Designing a nanobody against a bacterial nucleotidyltransferase domain

The target is a bacterial protein containing a polymerase beta nucleotidyltransferase domain, and the sequence used may be just one domain of it. The site spans helices, strands and loops, mixing hydrophobic side chains with charged ones.

Target sequence: MTTEQQIVATFLPFAPEKIILFGSQAHGGNDEFSDIDLIIVYKTEKRFMDRLRDLYMAWNFSKAVDILAYTPDEFNMMIRENPFIQDAVANGKTLYARPH

The binder is a 125-residue nanobody (VHH), which starts as: DVQLVESGGGSVQAGGSLRLSCAASGKTSDIDMMGWFRQAPGKEREGVAAGFTDSDGTYYADSVKGRFTVSLDNAENTVYLQMNSLKPEDTALYYCAAKSLGYPYYYGRRRGYYWGQGTQVTVSS

Structure prediction before any mutation:
């Protein structure tokens, strides 16, 4: 199982709209010390920190990851207004997108 | 920034115990999570155990569950790893790690892990 397959399998139970890998790992980096940078978009009523606790616990801390967890509305705002998120989406790799 | 200093590593016979400590200093108010990773020669660094600074949530790798206990002392900005029933396969360089998780609407700047220099644990059969 590749790392990308592991990411999707781990987070699918959260019913995500989208999972995006970005940063150096999105381009096939082989640096063992590079963090895995993820945007996970899913519906939730939880506060931001509670989302992250759930997602980090699900990942089992097997590798160092950096997770940004947005609701769809928050994500849509971020891609309109936030240059960092705009760049991450434009140059990142969509690992999962929910079909309509 | 945040500096992390590990201690407590050493050599022990299989079945023995060790206790690792890691003290954080600097801008520690932003730390949300502290824990331990390990790396054996020729292997990828892997997560061992972690805890959150503002809750009782803890995580353990399957290979260490029931044998290792992570604990955090928030007053001292220190994380501990009690390692019991040690096996030769636990031999590795153990790194302390700390992480800020951030808030909604942050750009994700200053994310990633702070790392200690590591402390060696060697378990002989």
């Amino acid at each position: 199982m590749t790392t990308e397959q592991q990411i999707v399998a781990t987070f699918l139970p959260f019913a995500p709209e989208k999972i995006i890998l970005f940063g150096s790992q999105a381009h096939g980096g082989n640096d063992e010390f590079s963090d895995i940078d993820l945007i996970i978009v899913y519906k939730t009523e939880k506060r931001f920190m509670d989302r992250l606790r759930d997602l980090y616990m699900a990942w089992n801390f097997s590798k160092a990851v950096d997770i940004l967890a947005y609701t769809p509305d928050e994500f849509n705002m971020m891609i309109r207004e936030n240059p960092f998120i705009q760049d991450a989406v434009a140059n990142g790799k969509t690992l999962y997108a929910r079909p309509h | 920034d945040v500096q992390l200093v590990e201690s407590g590593g050493g050599s022990v016979q299989a079945g023995g115990s060790l206790r690792l400590s890691c003290a954080a200093s600097g801008k520690t108010s932003d730390i949300d999570m502290m824990g331990w990773f390990r790396q054996a020669p020729g292997k990828e660094r892997e997560g061992v155990a972690a805890g959150f600074t503002d809750s009782d949530g803890t995580y353990y790798a399957d290979s260490v569950k029931g044998r290792f206990t992570v604990s955090l002392d928030n007053a001292e900005n220190t994380v501990y790893l009690q390692m019991n029933s040690l096996k030769p396969e636990d031999t590795a360089l153990y790194y302390c790690a700390a992480k800020s998780l951030g808030y909604p609407y942050y750009y994700g700047r200053r994310r990633g892990y702070y790392w200690g220099q590591g402390t060696q644990v060697t378990v002989s059969s």

Residues are numbered sequentially along each chain, not by an antibody scheme. All structures and effects on binding come from computer prediction, and none is measured. Each trial mutates the parent sequence, meaning the best design so far, and is compared with it.

1. Should Lys99Arg + Tyr106Glu + Gly108Ser go into the affinity-maturation round? Result: No; the set is predicted to undermine binding. In the parent, CDR3 Lys99 lies against target Tyr56 and forms a salt bridge with target Asp66, while binder Tyr106 and Gly108 make little contact. The mutant cannot be placed reliably on the target. Arginine keeps the charge but may fit poorly with its broader tip, though any of these mutations could be responsible.

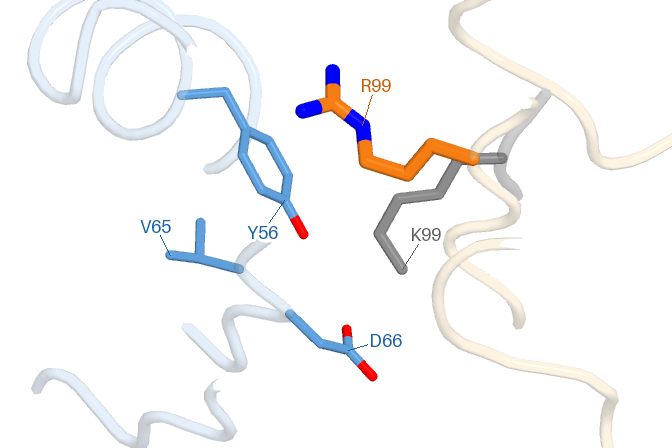
Lys99Arg near target Tyr56, Val65 and Asp66, with the old side chain in gray, the new one in orange and target residues in blue. The close-ups each come from a single predicted structure, whose polar contacts are dashed; the text follows the consensus of the predictions, so the two can differ.

2. After Asp54Asn, does the binder attach better than before? Result: No, it is predicted to attach about as before. Removing this CDR2 charge ends a salt bridge with target Arg53, and framework Arg45 also loses contact with target Phe33. The bridge apparently adds little, as is common when water competes for exposed charges.

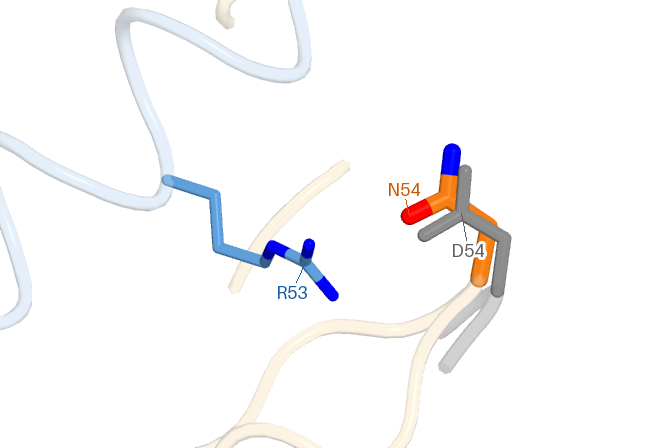
Asp54Asn beside target Arg53.

3. Is Tyr103Arg + Tyr107Phe likely to strengthen binding? Result: No, the predicted effect is neutral. Both sit in CDR3. Binder position 103 only grazes target Phe48 with either side chain. Binder Tyr107 rests on target Phe84, whereas phenylalanine, lacking the hydroxyl, just brushes target Asn82. Neither position seems to carry much in this pose.

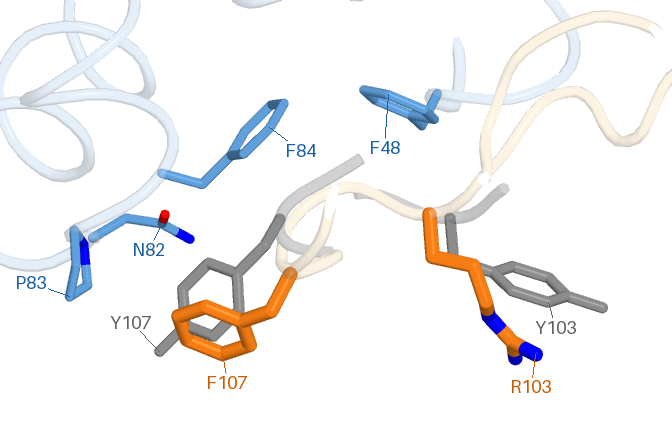
Tyr107Phe and Tyr103Arg near target Phe48, Asn82, Pro83 and Phe84.

4. Is Thr58Glu something I'd regret ordering, binding-wise? Result: Not really; predicted binding is essentially unchanged. This CDR2 position barely reaches target Met57 before or after, so the new charge probably remains in water. Elsewhere, binder Tyr113 gains a backbone hydrogen bond to target Asp35, to no evident benefit.

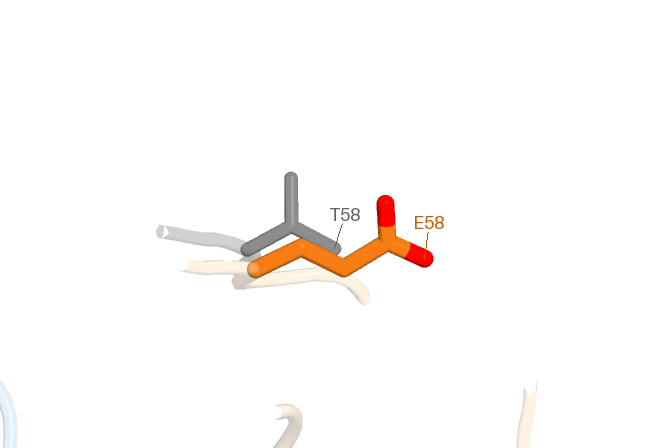
Thr58Glu, with no target residue close enough to be drawn.

5. Does the Tyr106His + Tyr113Arg variant gain or lose affinity? Result: Neither; computed affinity is conserved. CDR3 position 106 still has no stable partner. Binder Tyr113 contacts target Ala64 and hydrogen-bonds to the target Val65 backbone, while arginine lies against target Asp35 instead. Binder Lys99 also gains a salt bridge with that aspartate but leaves target Tyr56. Gains and losses may cancel.

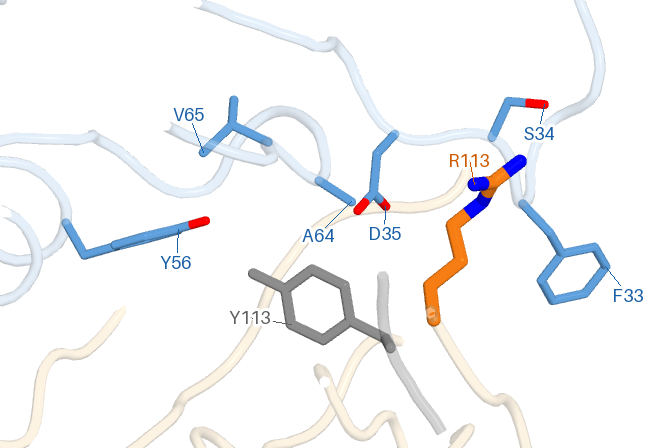
Tyr113Arg near target Asp35, Ala64 and Val65.

6. Does Tyr103Met + Tyr107Leu reduce affinity for the target? Result: No, modelled affinity holds steady. Binder Met103 skims target Phe48 as tyrosine does, and binder Leu107 preserves the contact with target Phe84. In this pose, a nonaromatic hydrophobic side chain appears sufficient there.

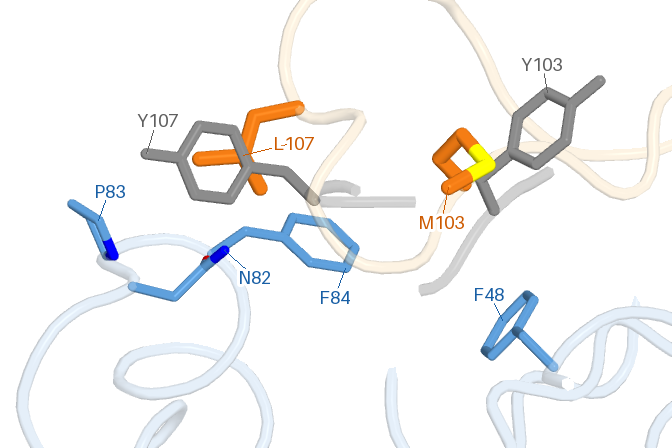
Tyr107Leu and Tyr103Met near target Phe48 and Phe84.

7. Should Lys99Tyr + Tyr103Met + Tyr107Ile go into the maturation round? Result: No; it is expected to weaken binding. No dependable binding arrangement emerges. Tyrosine cannot reproduce the salt bridge from binder Lys99 to target Asp66. Since binder Met103 is tolerated in trial 6, suspicion falls on that lost charge or on the beta-branched isoleucine replacing the ring against target Phe84.

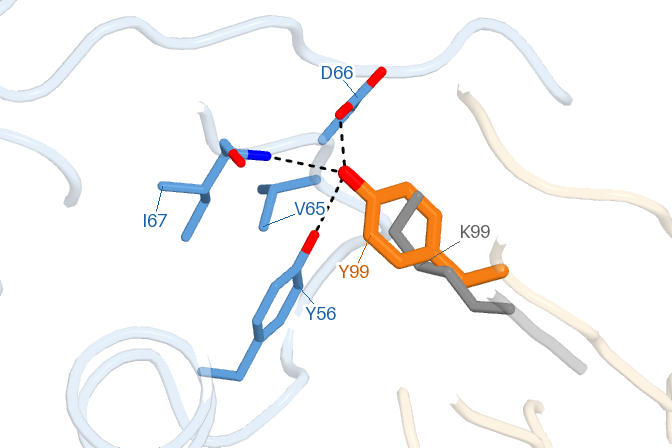
Lys99Tyr near target Tyr56, Val65, Asp66 and Ile67.

8. Does the binder hold on better after Ser55Glu + Thr58Leu? Result: No, the prediction is about the same. In CDR2, the longer Glu55 settles against target Arg53, which serine hardly reaches, but forms no salt bridge. Binder Leu58 gives up a marginal contact with target Met57. These positions seem peripheral.

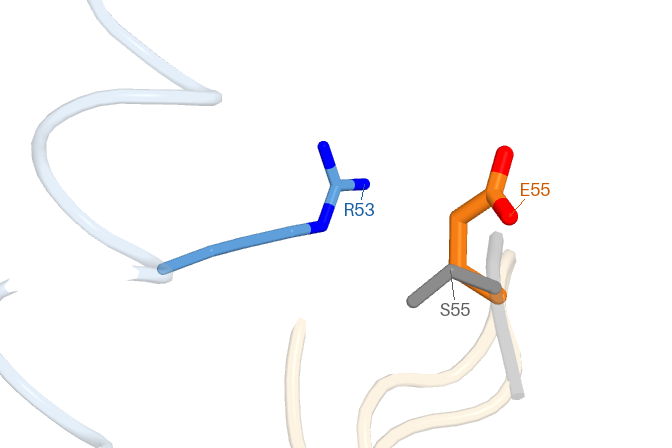
Ser55Glu beside target Arg53.

9. Is Lys99Arg + Tyr106Phe + Tyr113Leu likely to strengthen binding? Result: No, it is predicted to weaken it greatly. The complex is too uncertain for new contacts to be read. The mutations replace binder Lys99 and Tyr113, which together engage target Ala64, Val65 and Asp66, plus the unengaged binder Tyr106. Every replacement of Lys99 accompanies an uncertain complex, suggesting that lysine matters, although it is never changed alone.

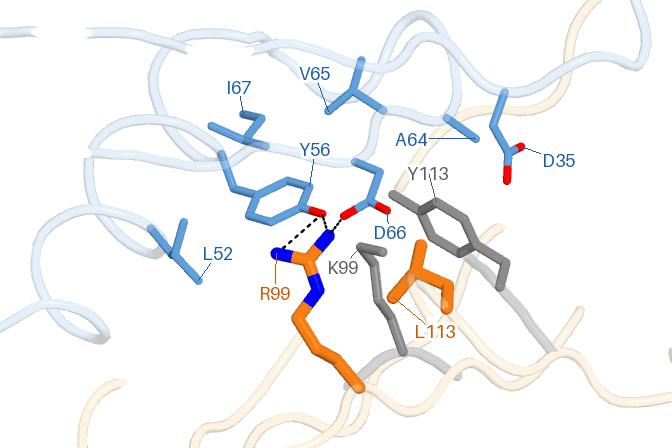
Lys99Arg and Tyr113Leu near target Tyr56, Ala64, Val65 and Asp66.

10. Would I regret ordering Ser55Asp + Tyr105Phe? Result: Not really; computed binding hardly changes. Binder Asp55 forms a salt bridge with target Arg53. CDR3 Phe105 keeps the tyrosine's contacts with target Met77 and Met78 and adds target Glu74, while binder Gly47 loses a backbone hydrogen bond to target Phe61. As in trial 2, pairing with that arginine seems to matter little.

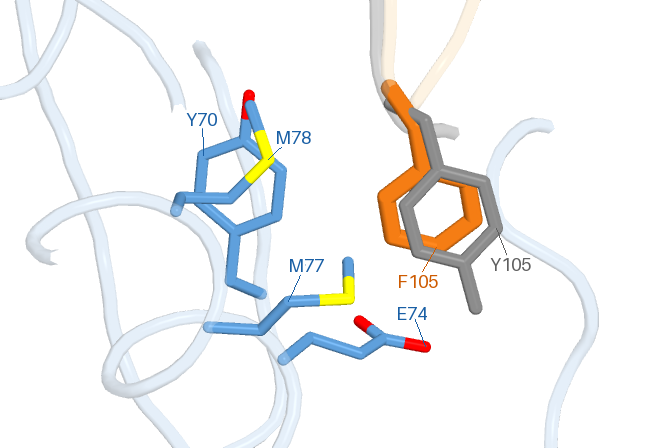
Tyr105Phe near target Tyr70, Glu74, Met77 and Met78.

11. Does Phe52Trp + Arg109Phe + Arg111Tyr gain or lose affinity? Result: Neither, according to the prediction. CDR2 Trp52 stays against target Arg53 and trades target Met57 for target Tyr56. CDR3 Phe109 finds no lasting partner. Binder Arg111 forms a salt bridge with target Asp66, hydrogen-bonds to the target Ile67 backbone and touches target Leu68, whereas tyrosine simply leans on the aspartate. This arginine looks replaceable, unless the other mutations compensate. The starting sequence remains the parent.

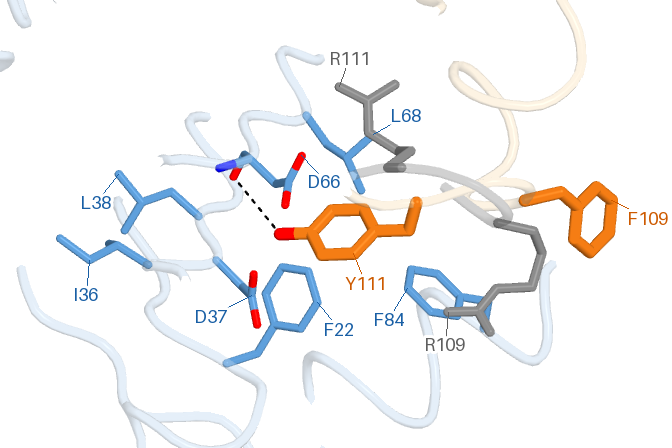
Arg111Tyr and Arg109Phe near target Asp37, Asp66, Leu68 and Phe84.

12. Does Asp54Lys + Leu101Phe + Pro104Leu reduce affinity? Result: No, predicted affinity increases, and this becomes the parent sequence. Binder Lys54 gives up the bridge to target Arg53, and CDR3 Leu104 leaves target Phe48. CDR3 Phe101 covers target Met49, Leu52 and Tyr56 as leucine does, but with a broader surface. The pose shifts, bringing binder Tyr105 against target Phe48 and Leu52 and into a hydrogen bond with target Asp66. The larger ring or a loop freed from proline could explain the gain, but no mutation is isolated.

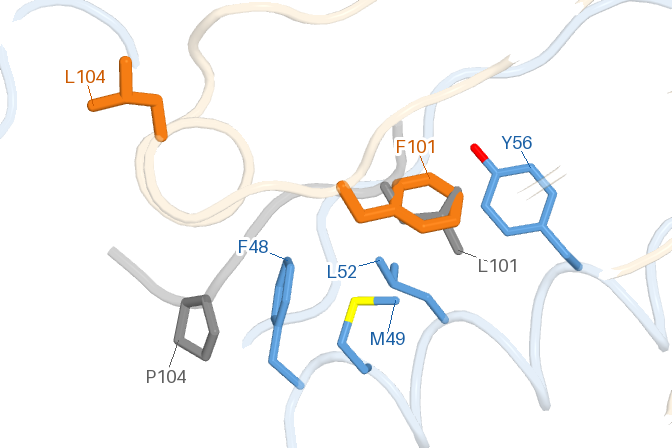
Leu101Phe and Pro104Leu near target Phe48, Met49, Leu52 and Tyr56.

13. Should Tyr103Asn go into the maturation round? Result: No; it is predicted to undermine binding. Binder Tyr103 has no persistent target contact in this parent, and asparagine only grazes target Phe48. Yet the pose moves, with binder Tyr105 losing target Phe48 and Leu52, and binder Lys99 losing target Tyr56. The effect is probably indirect, through loop shape. Arginine and methionine are tolerated here in trials 3 and 6, but with a different parent and accompanying mutations.

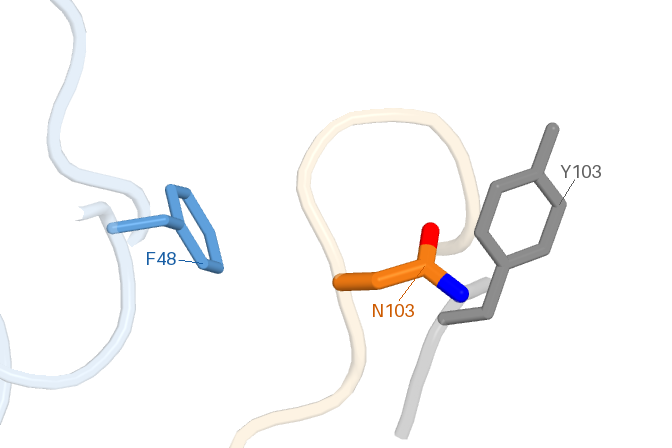
Tyr103Asn beside target Phe48.

14. Does the binder attach better after Met33Ile + Gly112Phe? Result: Yes, it is predicted to, and both mutations are carried forward. CDR1 Ile33 touches target Tyr56 more lightly than methionine. CDR3 Phe112 loses the glycine's backbone hydrogen bond to target Asp66 and just brushes target Asn30. These local contacts do not explain the gain. It may come from rearrangement: binder Phe52 exchanges target Met57 for target Tyr56, framework Tyr60 replaces Gly47 in bonding to the target Phe61 backbone, and framework Ala61 meets target Ser62.

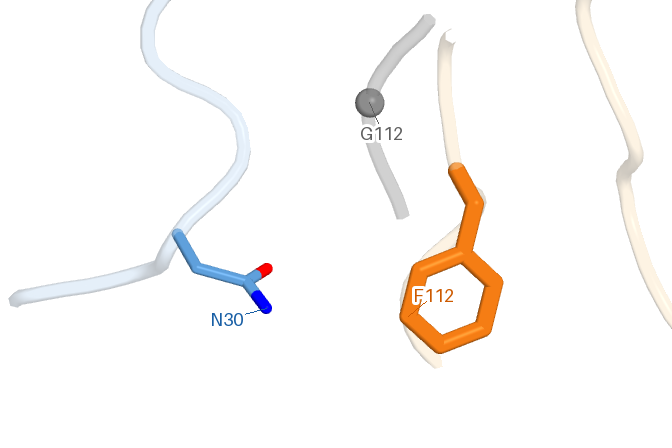
Gly112Phe near target Asn30, with the old binder laid onto the new pose.

15. Is Arg111Pro likely to strengthen binding? Result: Yes, the prediction improves, making this the parent sequence. Before the mutation, CDR3 Arg111 forms salt bridges with target Asp31 and Asp66 and a hydrogen bond with target Ser34. Proline only rests against target Asp66, while binder Lys99 gains a hydrogen bond to the target Val65 backbone. Proline may hold the loop in a useful shape. As trial 11 suggests, the charge is dispensable, and here a single mutation shows it.

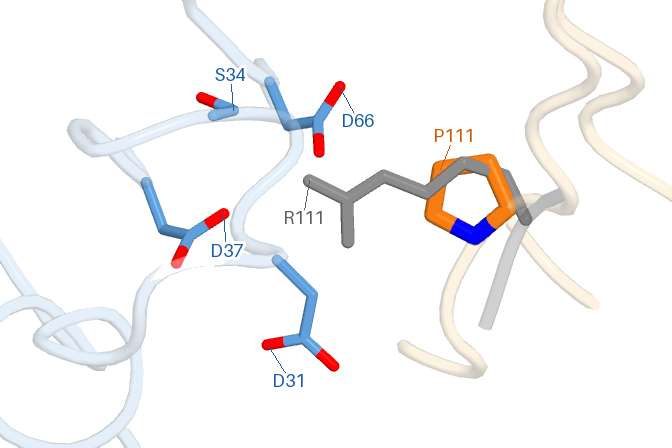
Arg111Pro near target Asp31, Ser34, Asp37 and Asp66.

16. Is Tyr107Leu + Gly108Arg an order I'd regret? Result: Probably; predicted binding gets much worse. Binder Leu107 keeps the backbone hydrogen bond to target Asn82 but loses the tyrosine's contact with target Met78. Binder Gly108 lies close to target Leu68, Tyr70, Phe84 and Ile85, whereas arginine only skims target Asn82. Framework contacts with target Asn60, Phe61 and Ser62 are also lost. A long, charged side chain may not fit that hydrophobic surface, though leucine, tolerated in the earlier pose, could share the blame.

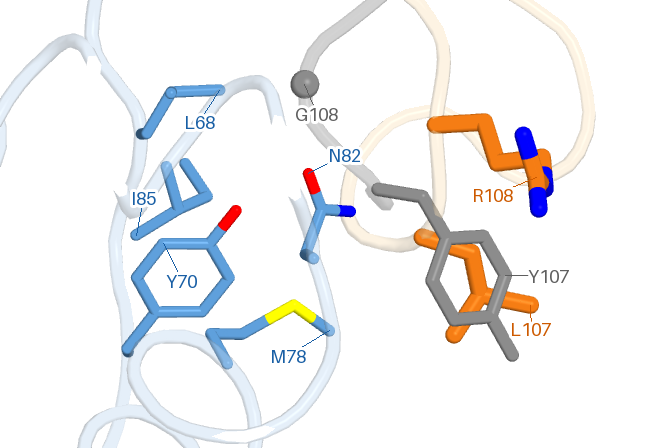
Tyr107Leu and Gly108Arg near target Leu68, Tyr70, Met78, Asn82 and Ile85.

17. Does Phe101Met + Tyr107Ile + Tyr113Leu gain or lose affinity? Result: It loses a great deal of predicted affinity. Binder Met101 keeps target Leu52 but loses target Met49. Binder Ile107 detaches from target Met78 and Asn82, and binder Leu113 cannot make the tyrosine's hydrogen bond to target Asp66. Binder Lys99, Tyr105 and Tyr106 lose contacts too. Removing these rings together seems to loosen CDR3, with each one's share unknown.

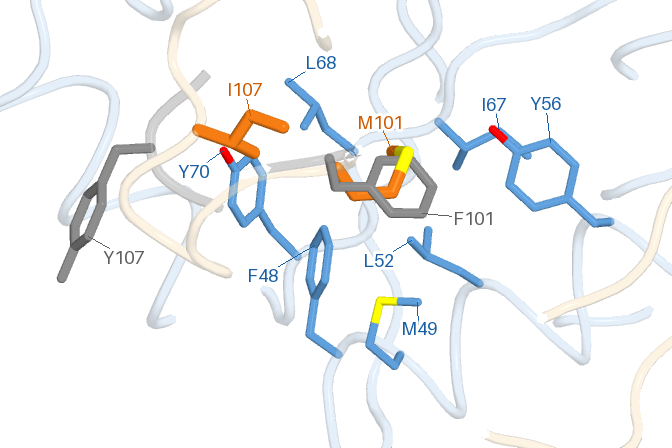
Phe101Met and Tyr107Ile near target Met49, Leu52, Tyr56 and Leu68.

18. Does Phe52Leu + Thr58Arg reduce affinity? Result: Yes, computed affinity falls sharply. Binder Phe52 spreads across target Leu52, Arg53 and Tyr56, while the smaller leucine contacts only target Met57. Binder Arg58 scarcely reaches that methionine. The pose shifts, and binder Tyr59, Tyr60 and Ala61 lose contacts. Tolerance of tryptophan at binder position 52, and of glutamate or leucine at 58, points to the missing ring, though those results use an earlier parent and the arginine is not tested alone.

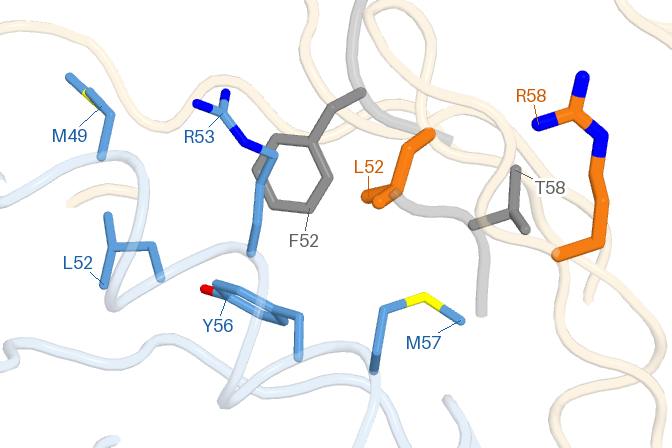
Phe52Leu and Thr58Arg near target Leu52, Arg53, Tyr56 and Met57.

The best design comes from trial 15 and carries Met33Ile + Asp54Lys + Leu101Phe + Pro104Leu + Arg111Pro + Gly112Phe. It is predicted to bind far better than the starting design, with a confidently modelled interface.

Final sequence: DVQLVESGGGSVQAGGSLRLSCAASGKTSDIDIMGWFRQAPGKEREGVAAGFTKSDGTYYADSVKGRFTVSLDNAENTVYLQMNSLKPEDTALYYCAAKSFGYLYYYGRRPFYYWGQGTQVTVSS

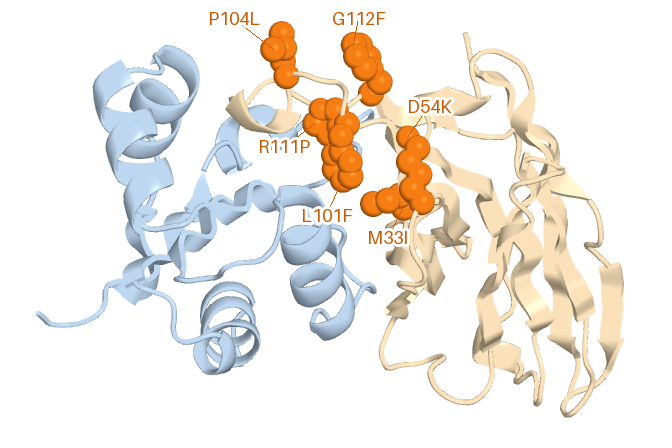
The whole final complex, with the target in pale blue, the binder in pale orange and side chains that differ from the start as orange spheres.

The predictions favor aromatic cover for the target's hydrophobic helical surfaces. Binder Phe52, Tyr59, Phe101 and Tyr105 cover the patch around target Phe48, Met49, Leu52 and Tyr56. Binder Tyr106 and Tyr107 meet target Met78, with backbone hydrogen bonds to target Tyr70 and Asn82 respectively. The binder framework adds backbone bonds along the target loop from Asn60 to Ser62.

Around target Asp66, the favored binder residues are lysine at 99 for a salt bridge, tyrosine at 113 for a hydrogen bond, and proline at 111, the only improvement traced to a single mutation. Adding or removing a salt bridge to target Arg53 appears to change little.

In the final pose, the predictions argue against replacing binder Phe52, Phe101, Tyr107 or Tyr113 with nonaromatic side chains, or putting arginine at Gly108. Earlier trials also warn against replacing Lys99. These cautions all rest on combined mutations, while the one against asparagine at 103 rests on a single change and suggests that even a residue off the interface can help position the loop.